Side-chain swaps in a nanobody against a Neisseria HEPN protein

The target is a HEPN domain-containing protein from Neisseria.

Target sequence: MIDPKDFVDSAKTMIGENEIGNRNAVSRMYYGVYHTGLQFAFNCLGFTYTSGYSMHKQLIDFFKQQNRRDLKVIGRQMEKLRNARNEADYTLETYVSPEDAKLDLRMAFQTISQIQQLQERP

Starting nanobody, numbered sequentially along the chain: QGQLVESGGGLVQPGGSLRLSCADAGSLISSSVTAWYRQAPGKERELVARILSNGNKYYADFVKGRFTISRDNAKSTLYLQMNSLKPEDTAMYYCARLSLSWDGVYTYWGQGTRVTVSA

All structures and outcomes here are computed predictions of the interface, not measurements.

Problem 1. In the binder's CDR3 loop, Ser99 grazes target Phe42 and Trp102 grazes target Met55. How does Ser99→Tyr/Trp102→Met compare with its parent, the starting design?

Solution. The variant comes out behind in the prediction and is dropped. It has no reliable placement on the target, so contacts cannot show which swap is responsible.

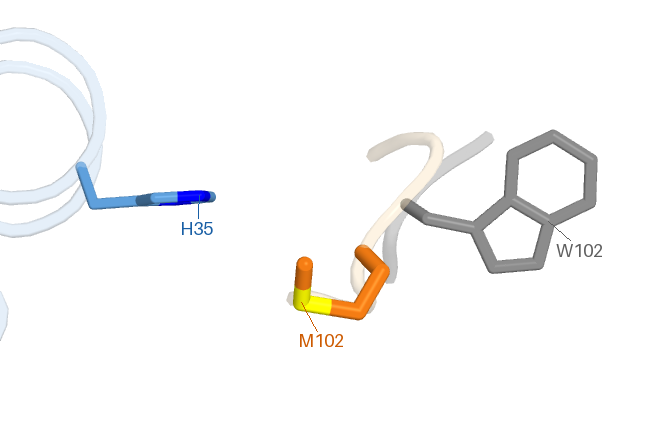
Trp102→Met near target His35, with the old side chain gray, the new one orange and the target blue. These views use one predicted model apiece and draw its polar contacts as dashes; some don't hold up in repeat predictions, and the text doesn't count them.

Problem 2. Binder Asn54, in CDR2, makes a backbone-to-backbone hydrogen bond with target Asn43. It also rests against target Cys44 and bonds to its backbone. What does Asn54→Val do?

Solution. By the model, binding is less likely, and the parent stays. No dependable pose emerges. Valine branches close to the backbone and lacks a polar amide, so it may suit this hydrogen-bonded spot poorly.

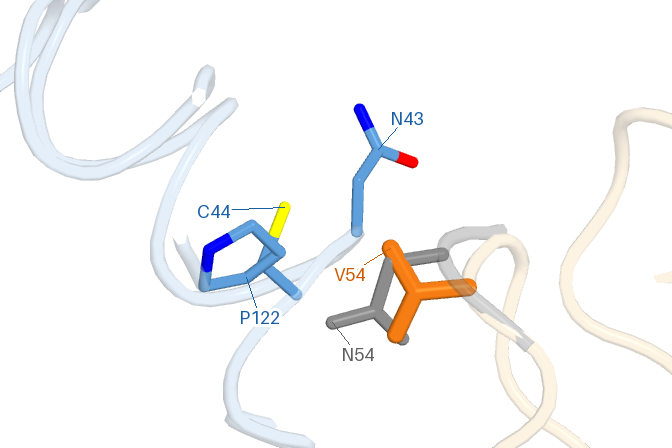
Asn54→Val with target Asn43, Cys44 and Pro122.

Problem 3. Binder Ser53 lies against target Asn43, with hydrogen bonding that includes a link between their backbones. Binder Asn56 brushes target Cys44. How does Ser53→Thr/Asn56→Phe fare?

Solution. It comes out about level in the prediction and is not kept. Threonine, which also has a hydroxyl, preserves serine's contacts, while the phenylalanine finds no lasting partner. Binder Asn54 loses its backbone bond to target Asn43, with no evident net cost.

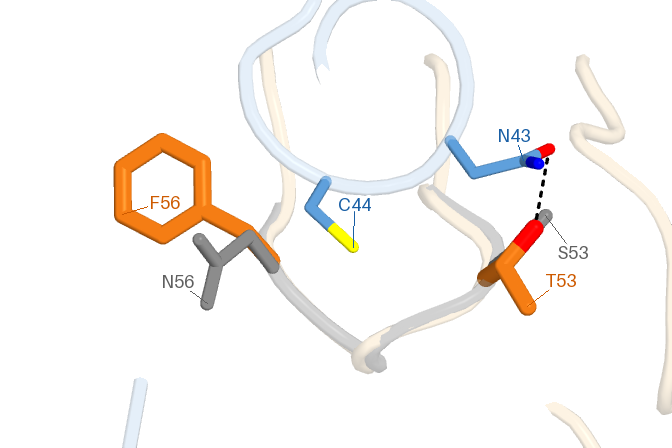
Ser53→Thr/Asn56→Phe beside target Asn43 and Cys44.

Problem 4. Tyr58, in the binder's CDR2, makes only glancing contact with target Leu45. What follows from Tyr58→Gln?

Solution. This variant comes out ahead in the prediction and becomes the parent. Gln58 hydrogen-bonds to the backbone of target Leu45, and binder Arg50 now meets target Gly46 and bonds to its backbone, although binder Asn54 loses its bond to target Cys44. A slim, flexible amide probably reaches this target loop's backbone more easily than a rigid ring does.

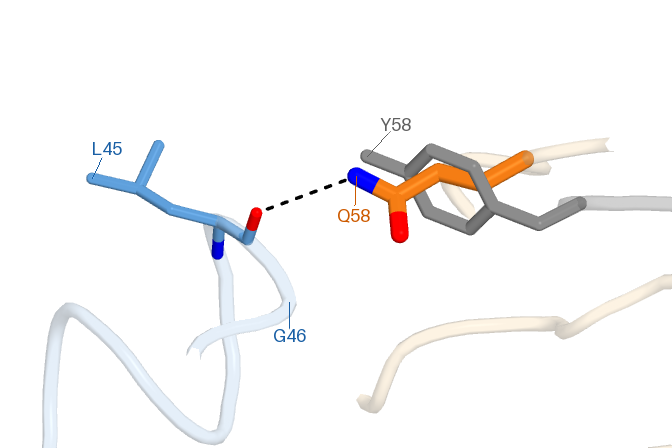
Tyr58→Gln with target Leu45 and Gly46.

Problem 5. In the new parent, binder Asn54 simply rests against target Cys44. What is the effect of Asn54→Trp?

Solution. The variant is far less likely to bind, by the model, and is discarded. Its placement is uncertain, but the large indole ring plausibly needs more room than this site offers.

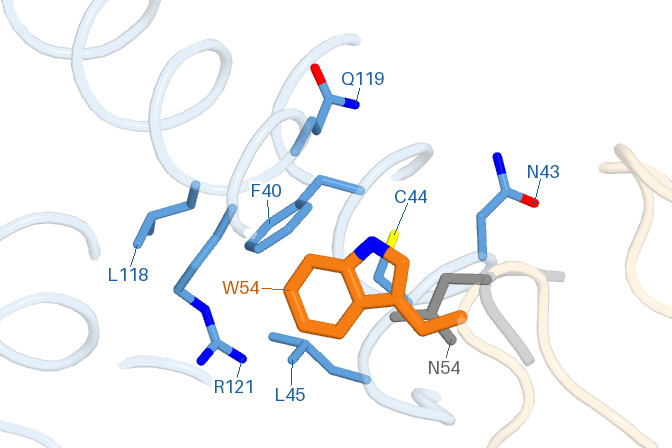
Asn54→Trp amid target residues including Phe40, Asn43, Cys44 and Leu118.

Problem 6. Binder Arg50 touches target Gly46 and bonds to its backbone, while binder Leu52 lies along target Cys44, Leu45 and Gly46. Where does Arg50→Asn/Leu52→Ile land?

Solution. It lands far behind in the prediction, with no trustworthy pose, and the parent stands. Asparagine may be too short to reach the target backbone, and isoleucine's earlier branch may spoil the fit along the loop. Either could account for the loss.

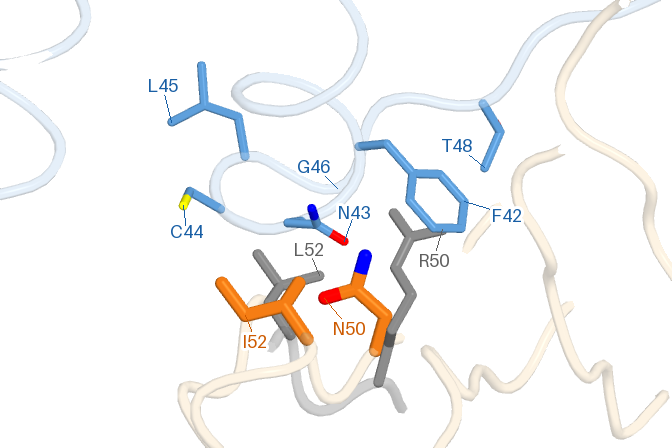
Arg50→Asn/Leu52→Ile facing target Phe42 through Gly46 and Thr48.

Problem 7. Binder Asn54 contacts target Cys44, and binder Gly104, in CDR3, skims target Tyr49 and Met55. What happens with Asn54→Met/Gly104→Leu?

Solution. The model makes this pair less likely to bind, so it is set aside. No convincing complex forms. Losing the asparagine would fit the earlier results, but the added leucine may also contribute.

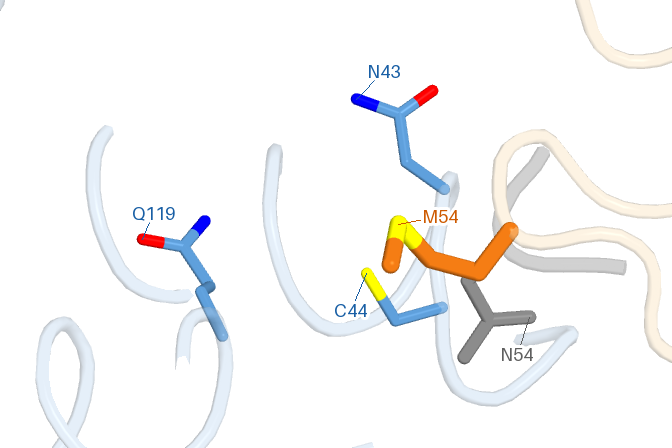
Asn54→Met near target Asn43, Cys44 and Gln119.

Problem 8. Binder Ser53 still touches and hydrogen-bonds to target Asn43, and binder Asn56 just reaches target Cys44. How does Ser53→Ile/Asn56→Asp compare?

Solution. The prediction is roughly a tie, and the parent is retained. Ile53 keeps the contact and backbone bond with target Asn43 but loses the other hydrogen bond, while Asp56 stays at the fringe of target Cys44. The serine hydroxyl therefore looks dispensable.

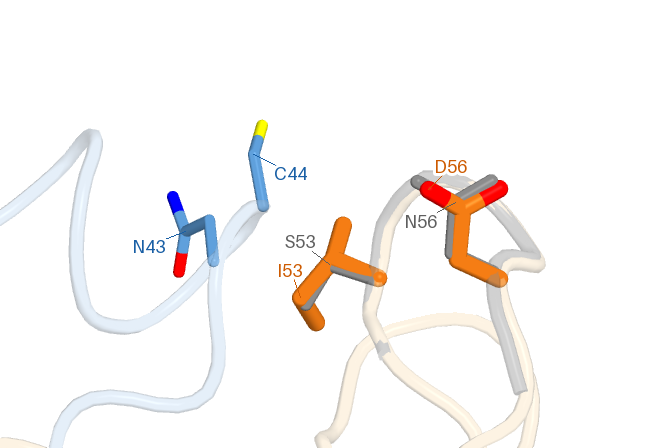
Ser53→Ile/Asn56→Asp with target Asn43 and Cys44.

Problem 9. Binder Leu52 covers target Cys44 through Gly46, with binder Asn54 also against Cys44. What comes of Leu52→Ile/Asn54→Asp?

Solution. Binding becomes far less likely, by the model, and neither swap is kept. The variant cannot be placed with confidence. Both swaps preserve size, which suggests that branching at binder position 52, charge at 54, or both matter here.

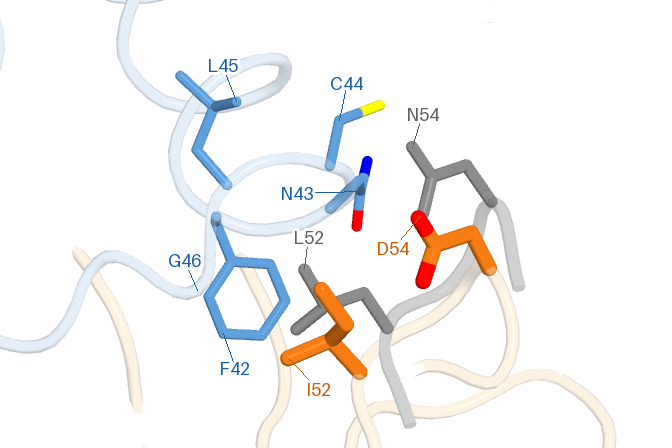
Leu52→Ile/Asn54→Asp along target Phe42 through Gly46.

Problem 10. In CDR3, binder Leu98 leans on target Phe42, and binder Leu100 sits against Leu38, Gln39 and Phe42 of the same target helix. What does Leu98→Ile/Leu100→Gly do?

Solution. The variant falls far behind in the prediction and is dropped, with no settled pose. Glycine removes a hydrophobic side chain and loosens the loop, a plausible cause, though the isoleucine's share is unknown.

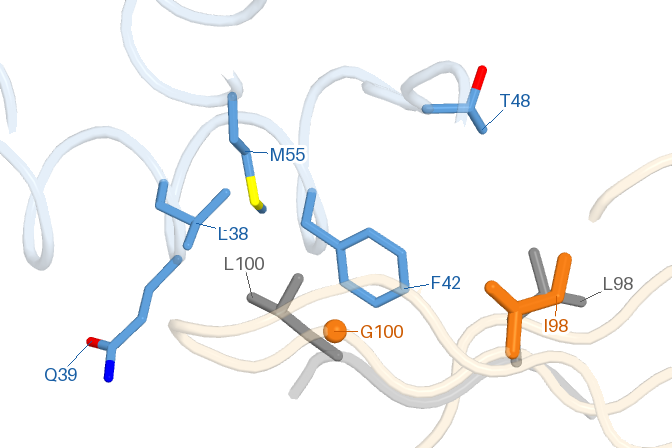
Leu98→Ile/Leu100→Gly with target Leu38, Gln39, Phe42, Thr48 and Met55.

Problem 11. Binder Ser53 bonds to target Asn43, and its neighbor Asn54 meets target Cys44. How does Ser53→Thr/Asn54→Ile turn out?

Solution. By the model it is far less likely to bind, so the parent remains. There is no reliable structure to inspect. Threonine was tolerated in an earlier pair, so suspicion falls on replacing Asn54, although this variant does not isolate that swap.

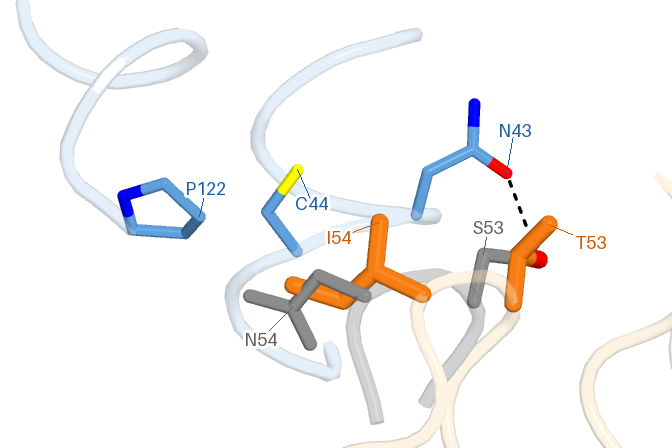
Ser53→Thr/Asn54→Ile near target Asn43, Cys44 and Pro122.

Problem 12. Binder Arg50 bonds to the backbone of target Gly46, and binder Leu100 contacts target Leu38, Gln39 and Phe42. What about Arg50→Gln/Leu100→Lys?

Solution. The prediction puts it far behind, without a credible placement, and it is not adopted. Glutamine may fall short of the target backbone, while lysine brings a charge to a largely hydrophobic patch. The two effects cannot be separated.

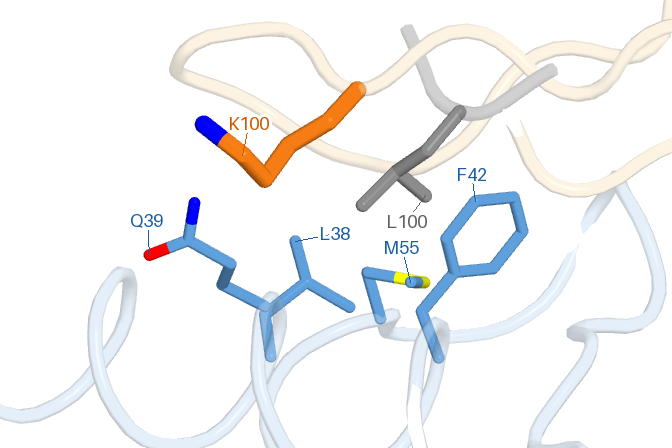
Leu100→Lys with target Leu38, Gln39, Phe42 and Met55.

Problem 13. Binder Ser53 bonds to target Asn43, while binder Val105, in CDR3, nestles among target Phe42, Thr48 and Tyr49. How does Ser53→Lys/Val105→Ile fare?

Solution. The variant is more likely to bind, by the model, and both swaps pass into the parent. Lys53 keeps the contact and backbone bond with target Asn43, giving up the other hydrogen bond. Ile105 touches target Phe42, Phe47 and Tyr49. Its extra carbon may fill this aromatic patch better, but the lysine could also contribute.

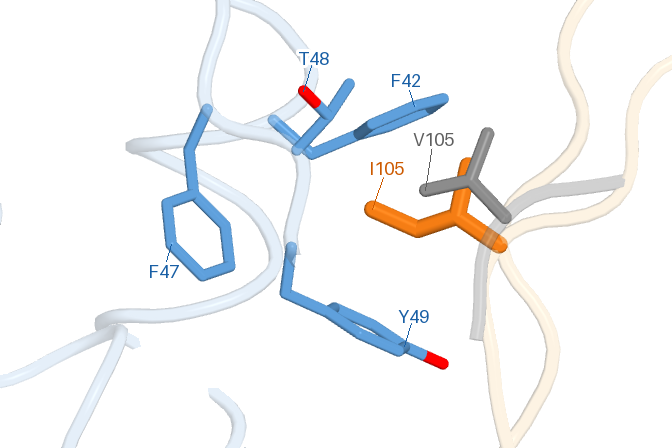
Val105→Ile among target Phe42, Phe47, Thr48 and Tyr49.

Problem 14. Binder Trp102 now grazes target His35, and binder Gly104 lightly meets target Tyr49 and Met55. What results from Trp102→Gly/Gly104→Val?

Solution. The pair comes out ahead in the prediction and is carried forward. The new residues make only faint contact, Gly102 with target His35 and Leu38, and Val104 with target Tyr49. Between them, however, binder Asp103 now lies against target Tyr34 and hydrogen-bonds to it, while binder Ile105 leaves target Phe47. Together the swaps probably reshape the loop so that an unchanged residue can engage.

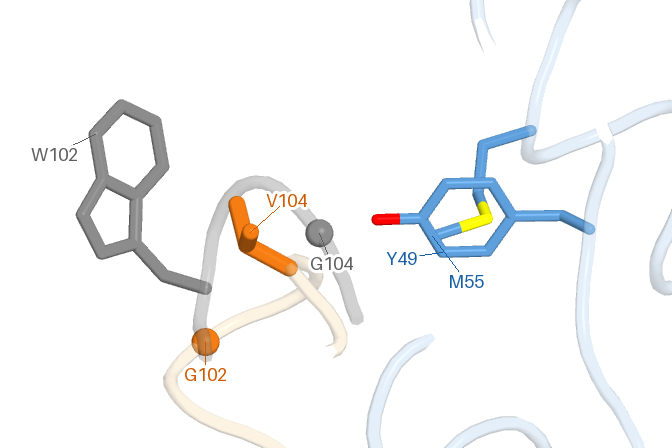
Trp102→Gly/Gly104→Val near target Tyr49 and Met55.

Problem 15. Val33, in the binder's CDR1, sits against target Phe42. What does Val33→Phe change?

Solution. Binding is about as likely as before, by the model, so valine stays. Phe33 reaches target Gly46 as well as Phe42. Binder Asp103 gains contact with target His35 but loses its hydrogen bond to target Tyr34, so the gains and the loss may cancel.

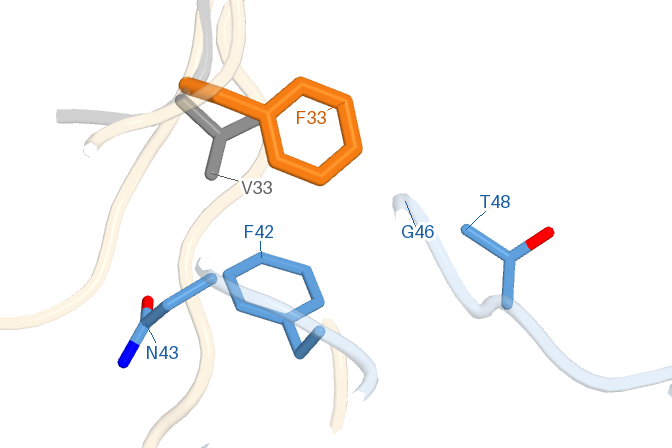
Val33→Phe with target Phe42, Asn43, Gly46 and Thr48.

Problem 16. Binder Gly102 skirts target His35 and Leu38. Binder Ile105 contacts target Phe42, Thr48 and Tyr49, and its backbone hydrogen-bonds to that tyrosine. How does Gly102→Leu/Ile105→Asp compare?

Solution. It comes out far behind in the prediction and is discarded, with no dependable pose. Burying a carboxylate against aromatic rings is probably costly, and the leucine may also restrict a bend that glycine allows.

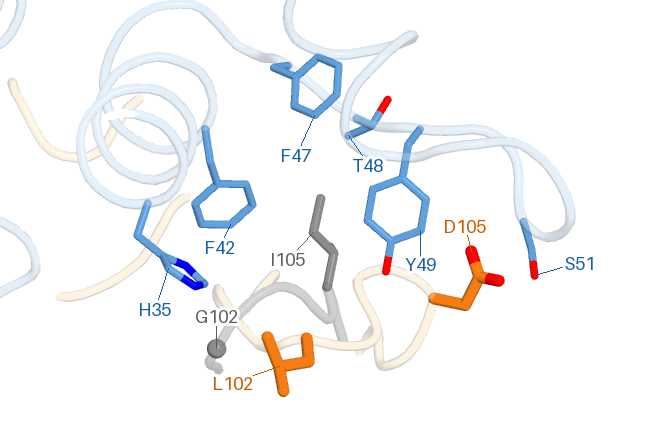
Gly102→Leu/Ile105→Asp laid onto the parent's pose, near target residues including His35, Phe42 and Tyr49.

Problem 17. Binder Leu52 still lies along target Cys44, Leu45 and Gly46. What is the effect of Leu52→Trp?

Solution. The model finds this variant far less likely to bind, and leucine is retained. Trp52 keeps those contacts, and both it and binder Val33 now touch target Asn43. Yet binder Gln58 loses its bond to the backbone of target Leu45. The bulky ring may push CDR2 out of alignment, so that touching more of the target gives a poorer fit.

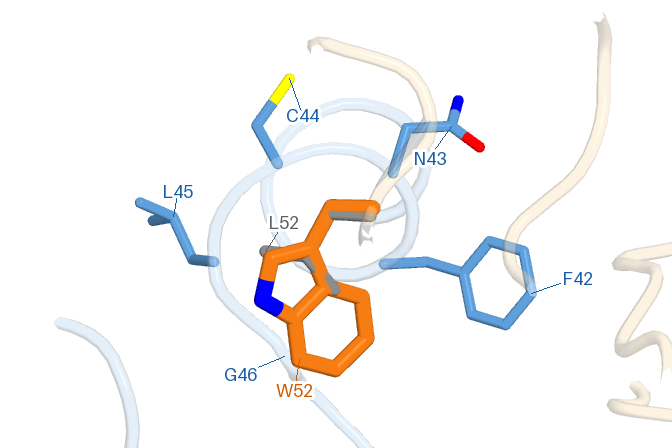
Leu52→Trp beside target Phe42 through Gly46.

Problem 18. Binder Leu100 meets target Leu38, Gln39 and Phe42. Binder Ile105 meets target Phe42, Thr48 and Tyr49, with a backbone bond to the tyrosine. What happens with Leu100→Ile/Ile105→Tyr?

Solution. In the prediction it finishes far behind, and the parent stays. Ile100 keeps target Leu38 and Phe42 but loses Gln39. Tyr105 adds target Phe47 and Met55 but loses the backbone bond to Tyr49. The ring may displace the binder loop, or the isoleucine may fit the target helix less well.

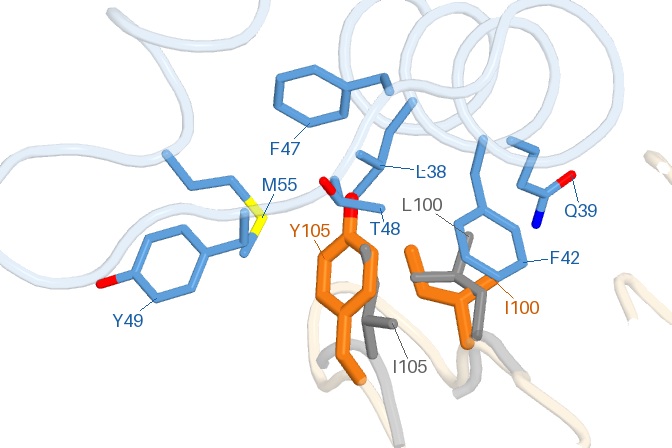
Leu100→Ile/Ile105→Tyr with target residues including Leu38, Gln39, Phe42, Tyr49 and Met55.

The best design overall is the variant from Problem 14, carrying Ser53→Lys/Tyr58→Gln/Trp102→Gly/Gly104→Val/Val105→Ile. It comes out far ahead of the start in the prediction, and its interface is modelled with moderate confidence.

Final sequence: QGQLVESGGGLVQPGGSLRLSCADAGSLISSSVTAWYRQAPGKERELVARILKNGNKQYADFVKGRFTISRDNAKSTLYLQMNSLKPEDTAMYYCARLSLSGDVIYTYWGQGTRVTVSA

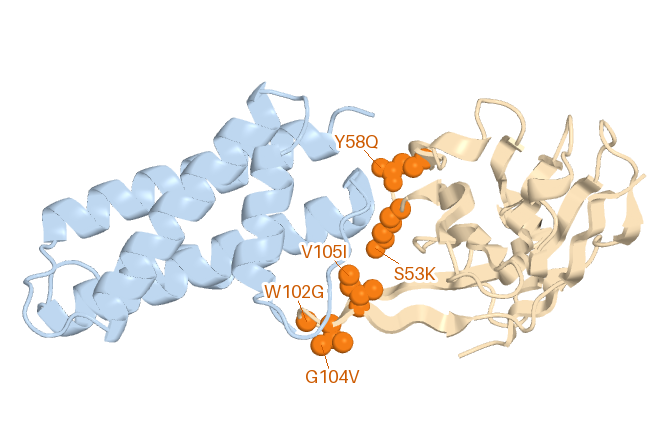
The whole final complex, with the target pale blue, the binder pale orange and side chains that differ from the start as orange spheres.

Against this target, the predictions favor medium-sized hydrophobic side chains around target Phe42, supplied by binder Val33, Leu98, Leu100 and Ile105. Along target Cys44 through Gly46, they favor binder Leu52 and Asn54 for close contact, with Arg50 and Gln58 offering polar groups to the target backbone. Binder Gly102 and Val104 are favored as a pair, apparently because they let Asp103 reach target Tyr34. Binder position 53 bonds to target Asn43 through its backbone and accepts varied side chains.

The predictions argue against tryptophan at binder position 52 and against replacing Asn54, since every variant that does so falls behind. On the less certain evidence of paired swaps, they also disfavor shortening binder Arg50, turning the interface leucines into isoleucine, putting glycine or lysine at 100, and putting aspartate or tyrosine at 105. They favor a snug hydrophobic fit that leaves the hydrogen bonds to the target's Leu45 to Tyr49 loop intact.